Nanobody variants against a Corynebacterium toxin

The target is a toxin from Corynebacterium, possibly a single domain of it. Its site combines a strand-and-loop surface from the middle of the chain with the last helix and the C-terminal tail, mixing hydrophobic side chains with several arginines.

Target sequence: MFGDVERFSVMMGCMIRLLPSALRHGIEKSDILQAWNRPIASFTERDDPLKVIRLGFDSHARLLEVGGEIYSDGQQKIFHAMVARRVYTERIGWR

Starting nanobody, 123 residues: QLQLQESGPGLVKPSETLSLTCTVSGGSVSSRDYDWGWIRQPPGKGLEWIGHILHSGRTYYNPSLENRVTISVDTSKNQFSLKLSSVTAADTAVYYCARLGLYGGGGIMFDYRGQGTLVTVSS

Modelled complex:
């Protein structure tokens, strides 16, 4: 049986866990999930497990960077979320 | 004081093109400090970025919209526009025109937007 830290997905059929580290910059859980689930860009950092940074807008129309791992069984673990830093906005050519 | 106002039809038939115009007052669409764009909110869902246009004319579009989007600027009228082609019921949403700017700490945000206009896609 998995640990139960920050589960959102049991009623939705797919497990997404938010680790405490994802909350340290003060982004609300629902905003993190919106940006994660509706990305406008994604960057792979590592392949095993698949580790990605996703960029997405939150409910306040802020661009967020959200870091997570995606496992072969479909489970997802979000470990990072904050206002997107320039390194990522430059990679998509914005500013 | 900056104001943005959406205009265009509130009802669009499936497969047709949704067309909206944003009129900007109290600011300039050609300003080098800001970009201009469109966001939408489908009923019961979160905000979705559609795209934006830079002062240079370069455009950026949400890849999920499958190249159905065109954003353009008319500097003589101080307006920018959205065309979204081949609409379906999934495109029903409140559409906002908005300014993309920086907020404290260098983050990026749509910091001003219009009141929004509901566009319903229905046969």
């Amino acid at each position: 049986m998995f640990g139960d830290v920050e589960r959102f997905s049991v009623m939705m059929g797919c497990m997404i866990r938010l680790l405490p580290s994802a909350l340290r910059h003060g982004i609300e859980k629902s905003d993190i999930l919106q940006a994660w689930n509706r990305p406008i860009a994604s960057f792979t950092e590592r392949d095993d497990p698949l580790k990605v940074i996703r960029l997405g807008f939150d409910s306040h129309a802020r661009l967020l960077e959200v870091g997570g791992e995606i496992y072969s069984d479909g489970q997802q673990k979000i470990f990072h979320a904050m206002v997107a830093r320039r390194v990522y906005t430059e990679r998509i050519g914005w500013r | 004081q900056l104001q943005l106002q959406e205009s265009g039809p509130g009802l669009v038939k499936p497969s047709e093109t949704l067309s909206l115009t944003c009129t900007v007052s109290g600011g300039s669409v050609s300003s080098r400090d800001y970009d201009w764009g469109w966001i939408r909110q489908p009923p019961g869902k979160g905000l979705e970025w559609i795209g934006h246009i830079l002062h240079s004319g370069r455009t950026y579009y949400n890849p999920s919209l499958e190249n159905r989007v065109t954003i353009s600027v008319d500097t003589s009228k101080n307006q920018f526009s959205l065309k979204l082609s081949s609409v379906t019921a999934a495109d029903t949403a409140v559409y906002y025109c908005a300014r993309l700017g920086l907020y404290g700490g260098g983050g990026i945000m749509f910091d001003y937007r219009g009141q929004g206009t509901l566009v319903t896609v229905s046969s």

All structures and effects described here are predictions from a structural model, plausible but untested by experiment. Residues are numbered sequentially along each chain, not by an antibody scheme.

In the starting design, Ile108 and Phe110 of CDR3 pair backbone to backbone with target Leu63 and Ala61. Binder Trp49, His52, Tyr60 and Ile108 gather around target Trp94, while Asp35 of CDR1 forms a salt bridge with target Arg95. Each design is built on and compared with the reference, the best design so far.

The first design carries Y60H/M109R, and predicted affinity is higher. In CDR2, Tyr60 hydrogen-bonds to the backbone of target Gly93 and rests on Trp94; histidine lies against both and hydrogen-bonds to Trp94. Arg109 in CDR3 sits against target Arg62 as methionine does, though binder Tyr103 loses its contact there. This comparison cannot divide the credit, and both substitutions enter the reference.

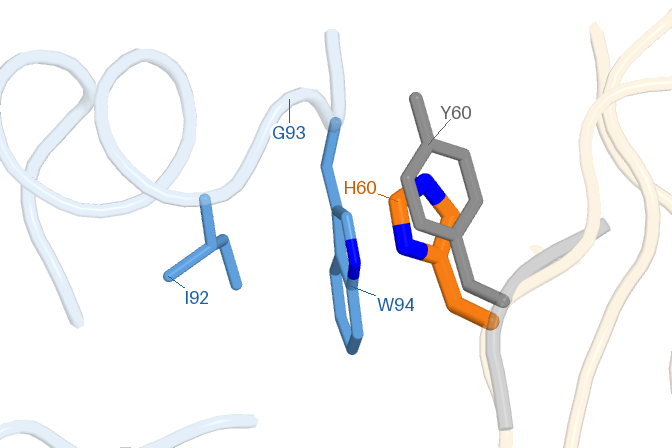
Y60H beside target Ile92, Gly93 and Trp94, with the old side chain gray, the new one orange and target residues blue. Here and below, any dashes link polar atoms that lie close in one sampled model; the text counts only contacts that most of the models share.

With Y34R, predicted binding is much weaker. Either side chain at this CDR1 position only grazes target Arg95, and elsewhere binder Phe110 loses its packing against target Ala61. A positive charge near Arg95 may be unfavorable, or the tyrosine may support the binder's own loops.

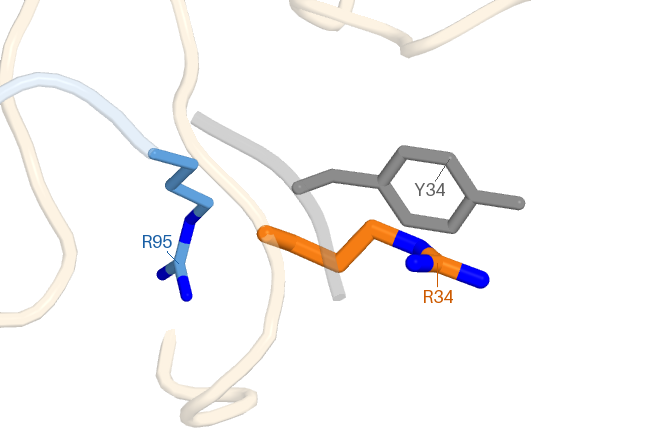
Y34R near target Arg95.

R109E lowers predicted affinity sharply. Arg109 lies against target Arg62, so glutamate might seem a natural partner, yet the model cannot place this variant reliably. Simple charge pairing does not explain the result.

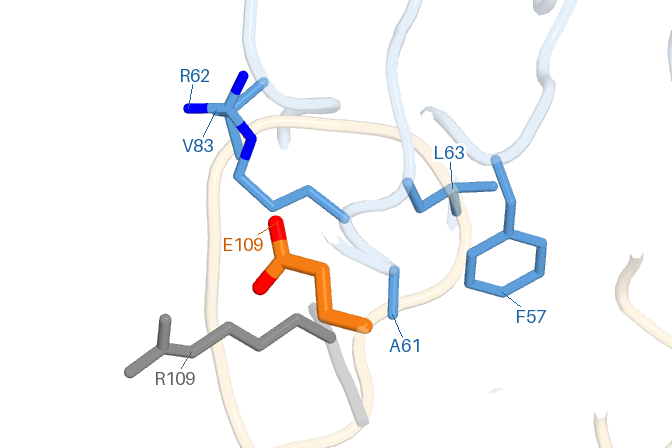
R109E laid onto the reference pose, with target Ala61, Arg62 and Leu63.

L100G/I108S gives far weaker predicted binding, with no dependable bound arrangement. In the reference CDR3, Leu100 has no consistent target contact, whereas Ile108 nestles against target Leu63, Thr89 and Trp94. Serine probably covers this largely nonpolar patch poorly, and glycine may loosen the loop, but their effects are not separated.

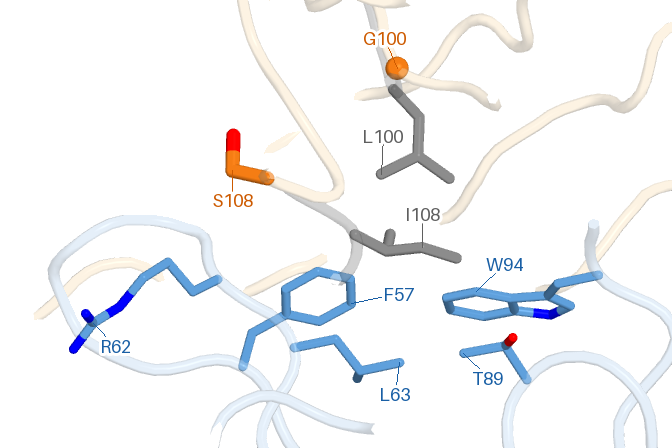
L100G/I108S overlaid on the reference pose near target Leu63, Thr89 and Trp94.

For L102V/G106E/I108V/R109Y, all in CDR3, predicted affinity is much lower. Val102 still meets target Arg95, Val108 keeps the isoleucine's partners, and Tyr109 stays against target Arg62. Glu106 loses the glycine's faint contact with target Ala84 and Arg86, and framework Pro63 leaves target Ile40. These modest changes do not clearly account for so large a drop, though the shorter valines may fit less snugly.

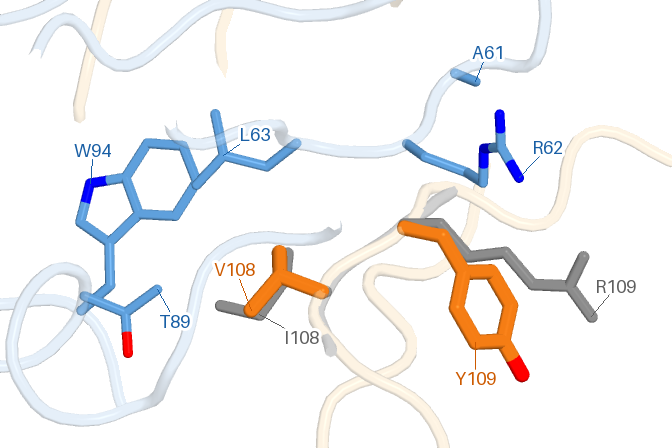
I108V and R109Y with target Arg62, Leu63, Thr89 and Trp94.

D35P/R109K makes predicted binding much weaker, and the complex is no longer modelled with confidence. Lysine preserves the charge at binder position 109, but proline cannot replace Asp35's salt bridge to target Arg95 and may distort the backbone. That makes D35P the likelier cause, although it is not tested alone.

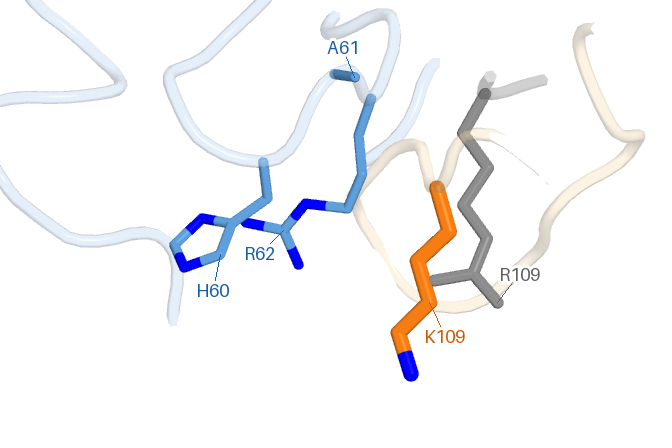
R109K placed on the reference pose beside target His60, Ala61 and Arg62.

H60Y restores the starting tyrosine, and predicted affinity is lower. The hydrogen bond to the backbone of target Gly93 returns, at the expense of histidine's packing on Gly93 and its bond to Trp94. With binder Arg109 present, histidine is therefore preferred, perhaps because its smaller ring sits more closely against the target's tail.

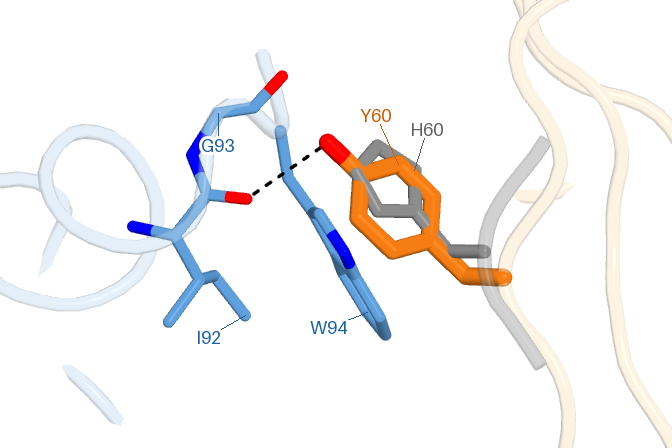
H60Y next to target Ile92, Gly93 and Trp94.

The D33N/G107S design has far weaker predicted binding. Asp33 in CDR1 has no regular partner; Asn33 gains a backbone hydrogen bond to target Arg95, while binder Arg32 loses its own. Ser107, like the glycine, only brushes target Val83 and Ala84, and packing on target Ala61 passes from binder Phe110 to Leu47. The loop may need glycine's backbone freedom at 107, but either substitution could be responsible.

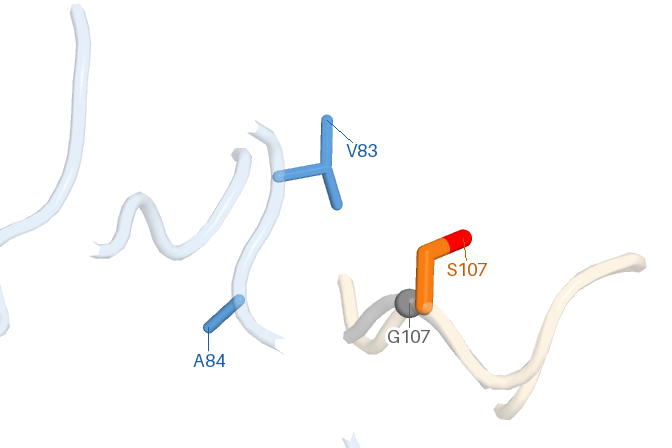
G107S beside target Val83 and Ala84.

With H52Y in CDR2, predicted affinity falls steeply. His52 rests against target Trp94, and the tyrosine variant has no trustworthy placement. A longer ring plausibly crowds the cluster of binder side chains around that tryptophan.

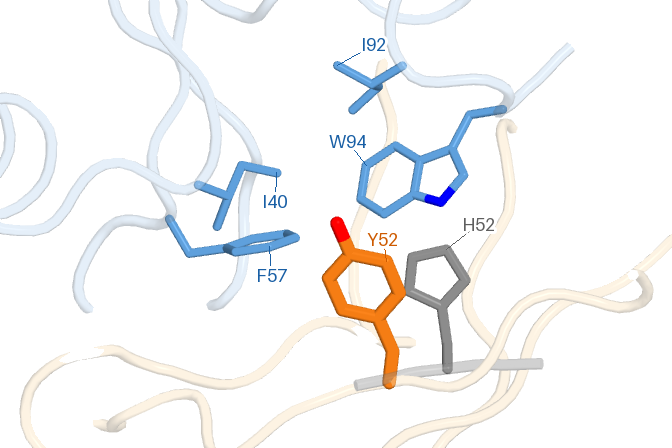
H52Y with target Ile40, Phe57, Ile92 and Trp94.

H55F/H60Y weakens predicted binding. Position 55 in CDR2 hardly reaches target Arg95 with either ring. Tyr60 stays against target Trp94 but gives up the hydrogen bond to it, bonding to the backbone of target Ile92. The outcome resembles that of H60Y alone, so it says little about Phe55.

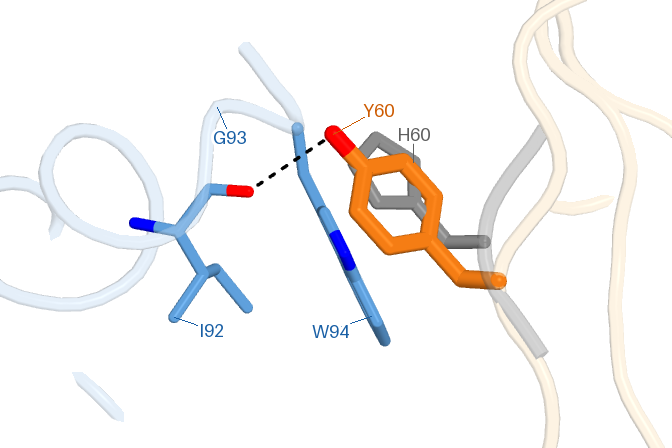
H60Y against target Ile92, Gly93 and Trp94.

For Y34E/H60V/G107W/I108Y, predicted affinity is far lower, and the binding geometry is uncertain. Valine cannot make binder His60's side-chain hydrogen bond to target Trp94. Two large aromatics also arrive where CDR3 pairs with target Leu63, which could obstruct that pairing, and CDR1 loses Tyr34. No one substitution can be singled out.

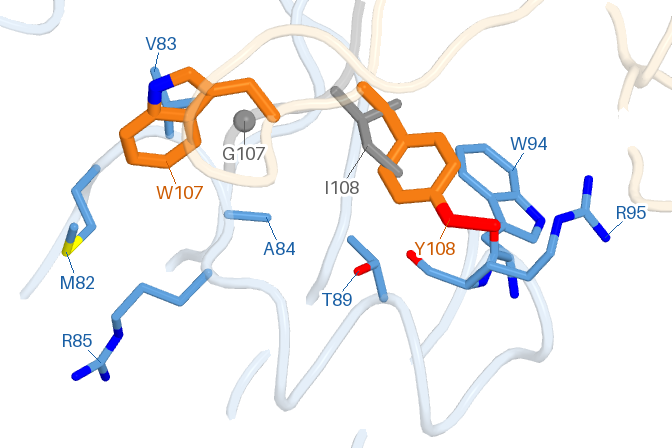
G107W and I108Y among target Val83, Ala84, Thr89 and Trp94.

D33S/D35M/G107F/F110R leaves predicted binding much weaker, with the nanobody in a different pose. Ser33 now meets target Pro49 and Leu50, Met35 skims target Ser72, Phe107 touches target Ser9, and Arg110 forms a salt bridge with target Glu6. Gone are Asp35's bridge to target Arg95 and Phe110's hold on target Phe57 and Ala61. The new contacts probably reflect the loss of those anchors more than a useful second site.

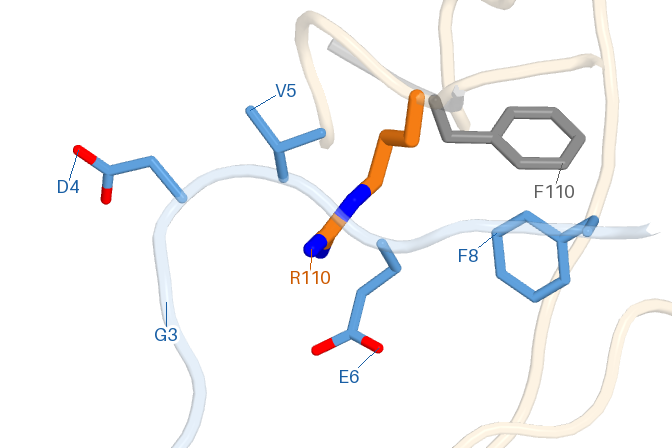
F110R near target Asp4, Val5 and Glu6, with the old binder laid onto the new pose.

With S31M/D35Y/G106A/F110L, predicted affinity is much lower, and no reliable complex emerges. Binder Ser31 and Gly106 have little or no target contact in the reference. The more evident costs are the charge that pairs with target Arg95 and the aromatic ring against target Phe57, though neither loss is isolated.

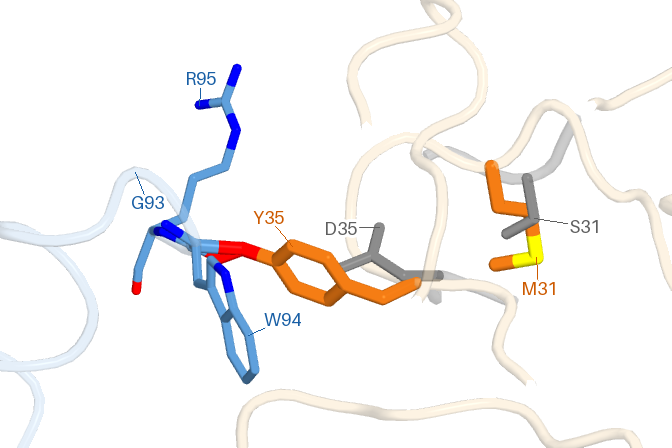
S31M and D35Y with target Gly93, Trp94 and Arg95.

D35F/G57R/I108S/R109Y greatly weakens predicted binding and leaves the nanobody's position unresolved. Binder Gly57 has no lasting target contact to lose, and Arg109 borders target Arg62. A plausible reading is that removing Asp35 and Ile108 together strips partners from both target Arg95 and Trp94.

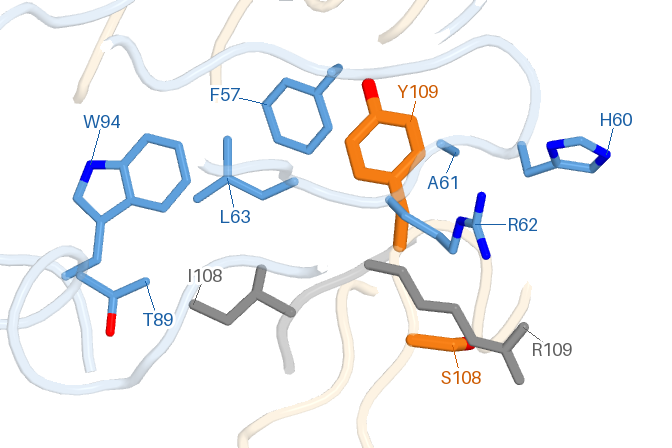
I108S and R109Y set on the reference pose, with target Arg62, Leu63, Thr89 and Trp94.

The D33Y/Y34A/G107L/R109E design shows far lower predicted affinity, again without a dependable structure. Of the replaced residues, only Arg109 has a firm contact, with target Arg62. R109E causes a large drop alone, so little can be inferred about the other three substitutions.

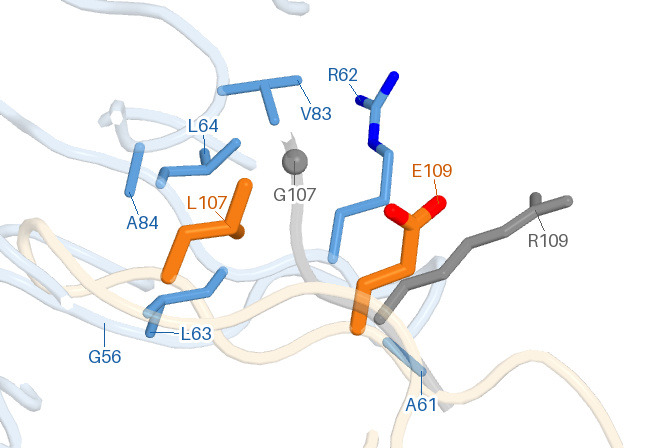
G107L and R109E superposed on the reference pose near target Arg62, Leu63, Val83 and Ala84.

With L102Y, predicted binding is stronger. Both side chains at this CDR3 position lie against target Arg95, so the gain may come from a better version of the same contact: an aromatic face can attract arginine's flat, positive guanidinium group as leucine cannot. Tyr102 joins His60 and Arg109 in the reference.

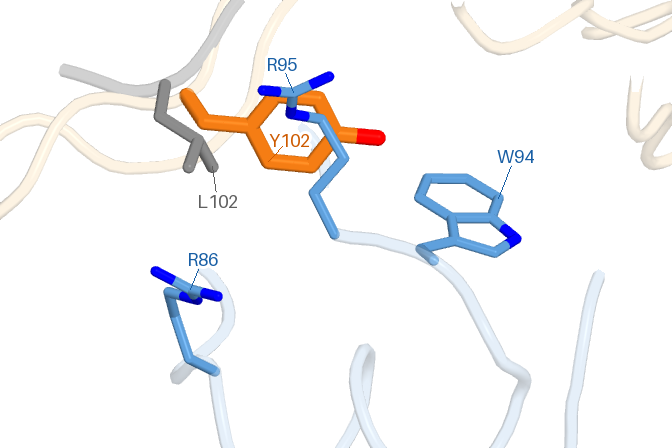
L102Y with target Arg86, Trp94 and Arg95.

R58L/I108F lowers predicted affinity. Leu58 in CDR2 loses a marginal contact with target Gly93. Phe108 keeps the backbone bond to target Leu63 and the contact with Thr89, but its side chain leaves Leu63 for Trp94 and Arg95. Meanwhile binder Leu100 comes off target Trp94 and binder Tyr102 off target Arg95, suggesting that the larger ring displaces its neighbors.

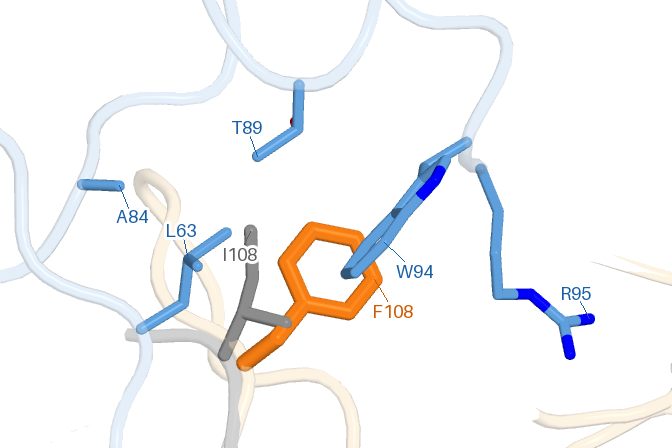
I108F among target Leu63, Thr89, Trp94 and Arg95.

For D33T/H60Y/G101S/R109M, predicted affinity is higher, and all four substitutions are kept. Thr33 remains at the fringe of target Arg95, and Ser101, like the glycine, has no consistent target contact. Tyr60 keeps the bond this reference makes to the backbone of target Gly93 and still rests on Trp94, but no longer on Gly93. Met109 touches target Ala61 as well as Arg62.

Elsewhere, binder Gly105 and Gly106 gain backbone hydrogen bonds to target Arg86 and Thr89. A better seated CDR3 may outweigh the apparent costs: binder Lys45 nears the like-charged target Arg38, binder Pro63 leaves target Ile40, and binder Asp35 loses packing on target Arg95 while keeping its salt bridge. H60Y alone lowers predicted affinity in an earlier reference, so its effect here is either offset or dependent on context.

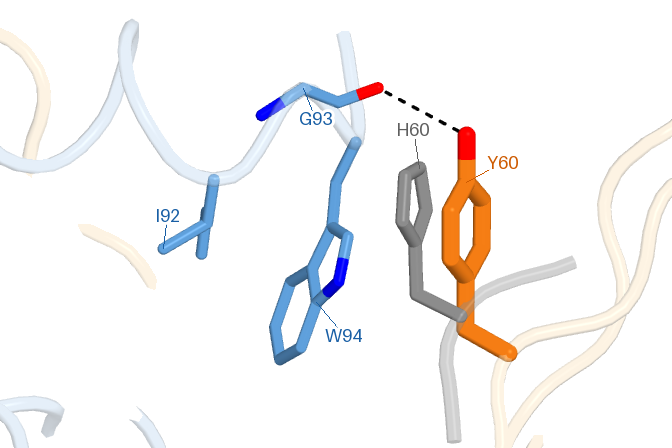
H60Y alongside target Ile92, Gly93 and Trp94.

This last design is the best of the series, with much stronger predicted binding than the start. Positions 60 and 109 are back to their starting residues, so the net change is D33T/G101S/L102Y.

Final sequence: QLQLQESGPGLVKPSETLSLTCTVSGGSVSSRTYDWGWIRQPPGKGLEWIGHILHSGRTYYNPSLENRVTISVDTSKNQFSLKLSSVTAADTAVYYCARLSYYGGGGIMFDYRGQGTLVTVSS

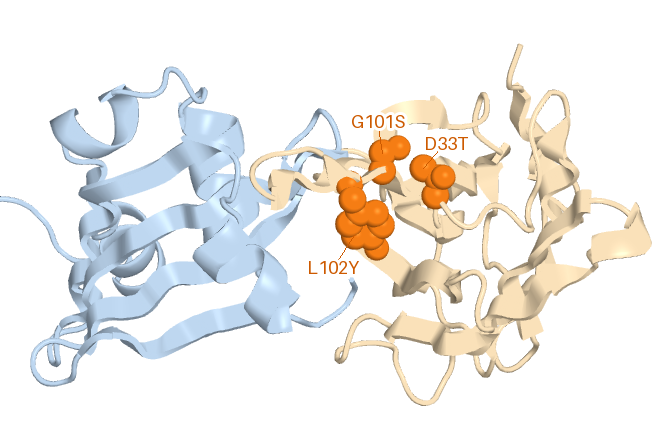
The whole final complex, with the target pale blue, the binder pale orange and side chains that differ from the start as orange spheres.

The predictions favor a binder that pairs its CDR3 backbone with target Ala61 and Leu63 while enclosing target Trp94 and Arg95. Along the strand, they favor isoleucine at binder position 108, methionine or arginine at 109, and phenylalanine at 110 against target Phe57. Around target Trp94 they favor binder Trp49, Leu100, a compact histidine at 52, and a hydrogen-bonding ring at 60, histidine or tyrosine according to background. Target Arg95 is best served by an acidic side chain at binder position 35 and tyrosine at 102. Glycines at binder positions 105 to 107 appear to let the loop approach the target's last helix.

The clearest things to avoid, each modelled alone, are arginine at binder position 34, tyrosine at 52 and glutamate at 109. The predictions also disfavor replacing binder Asp35 or Phe110, shrinking or enlarging Ile108, and adding side chains at 106 or 107, though that evidence comes only from combined substitutions.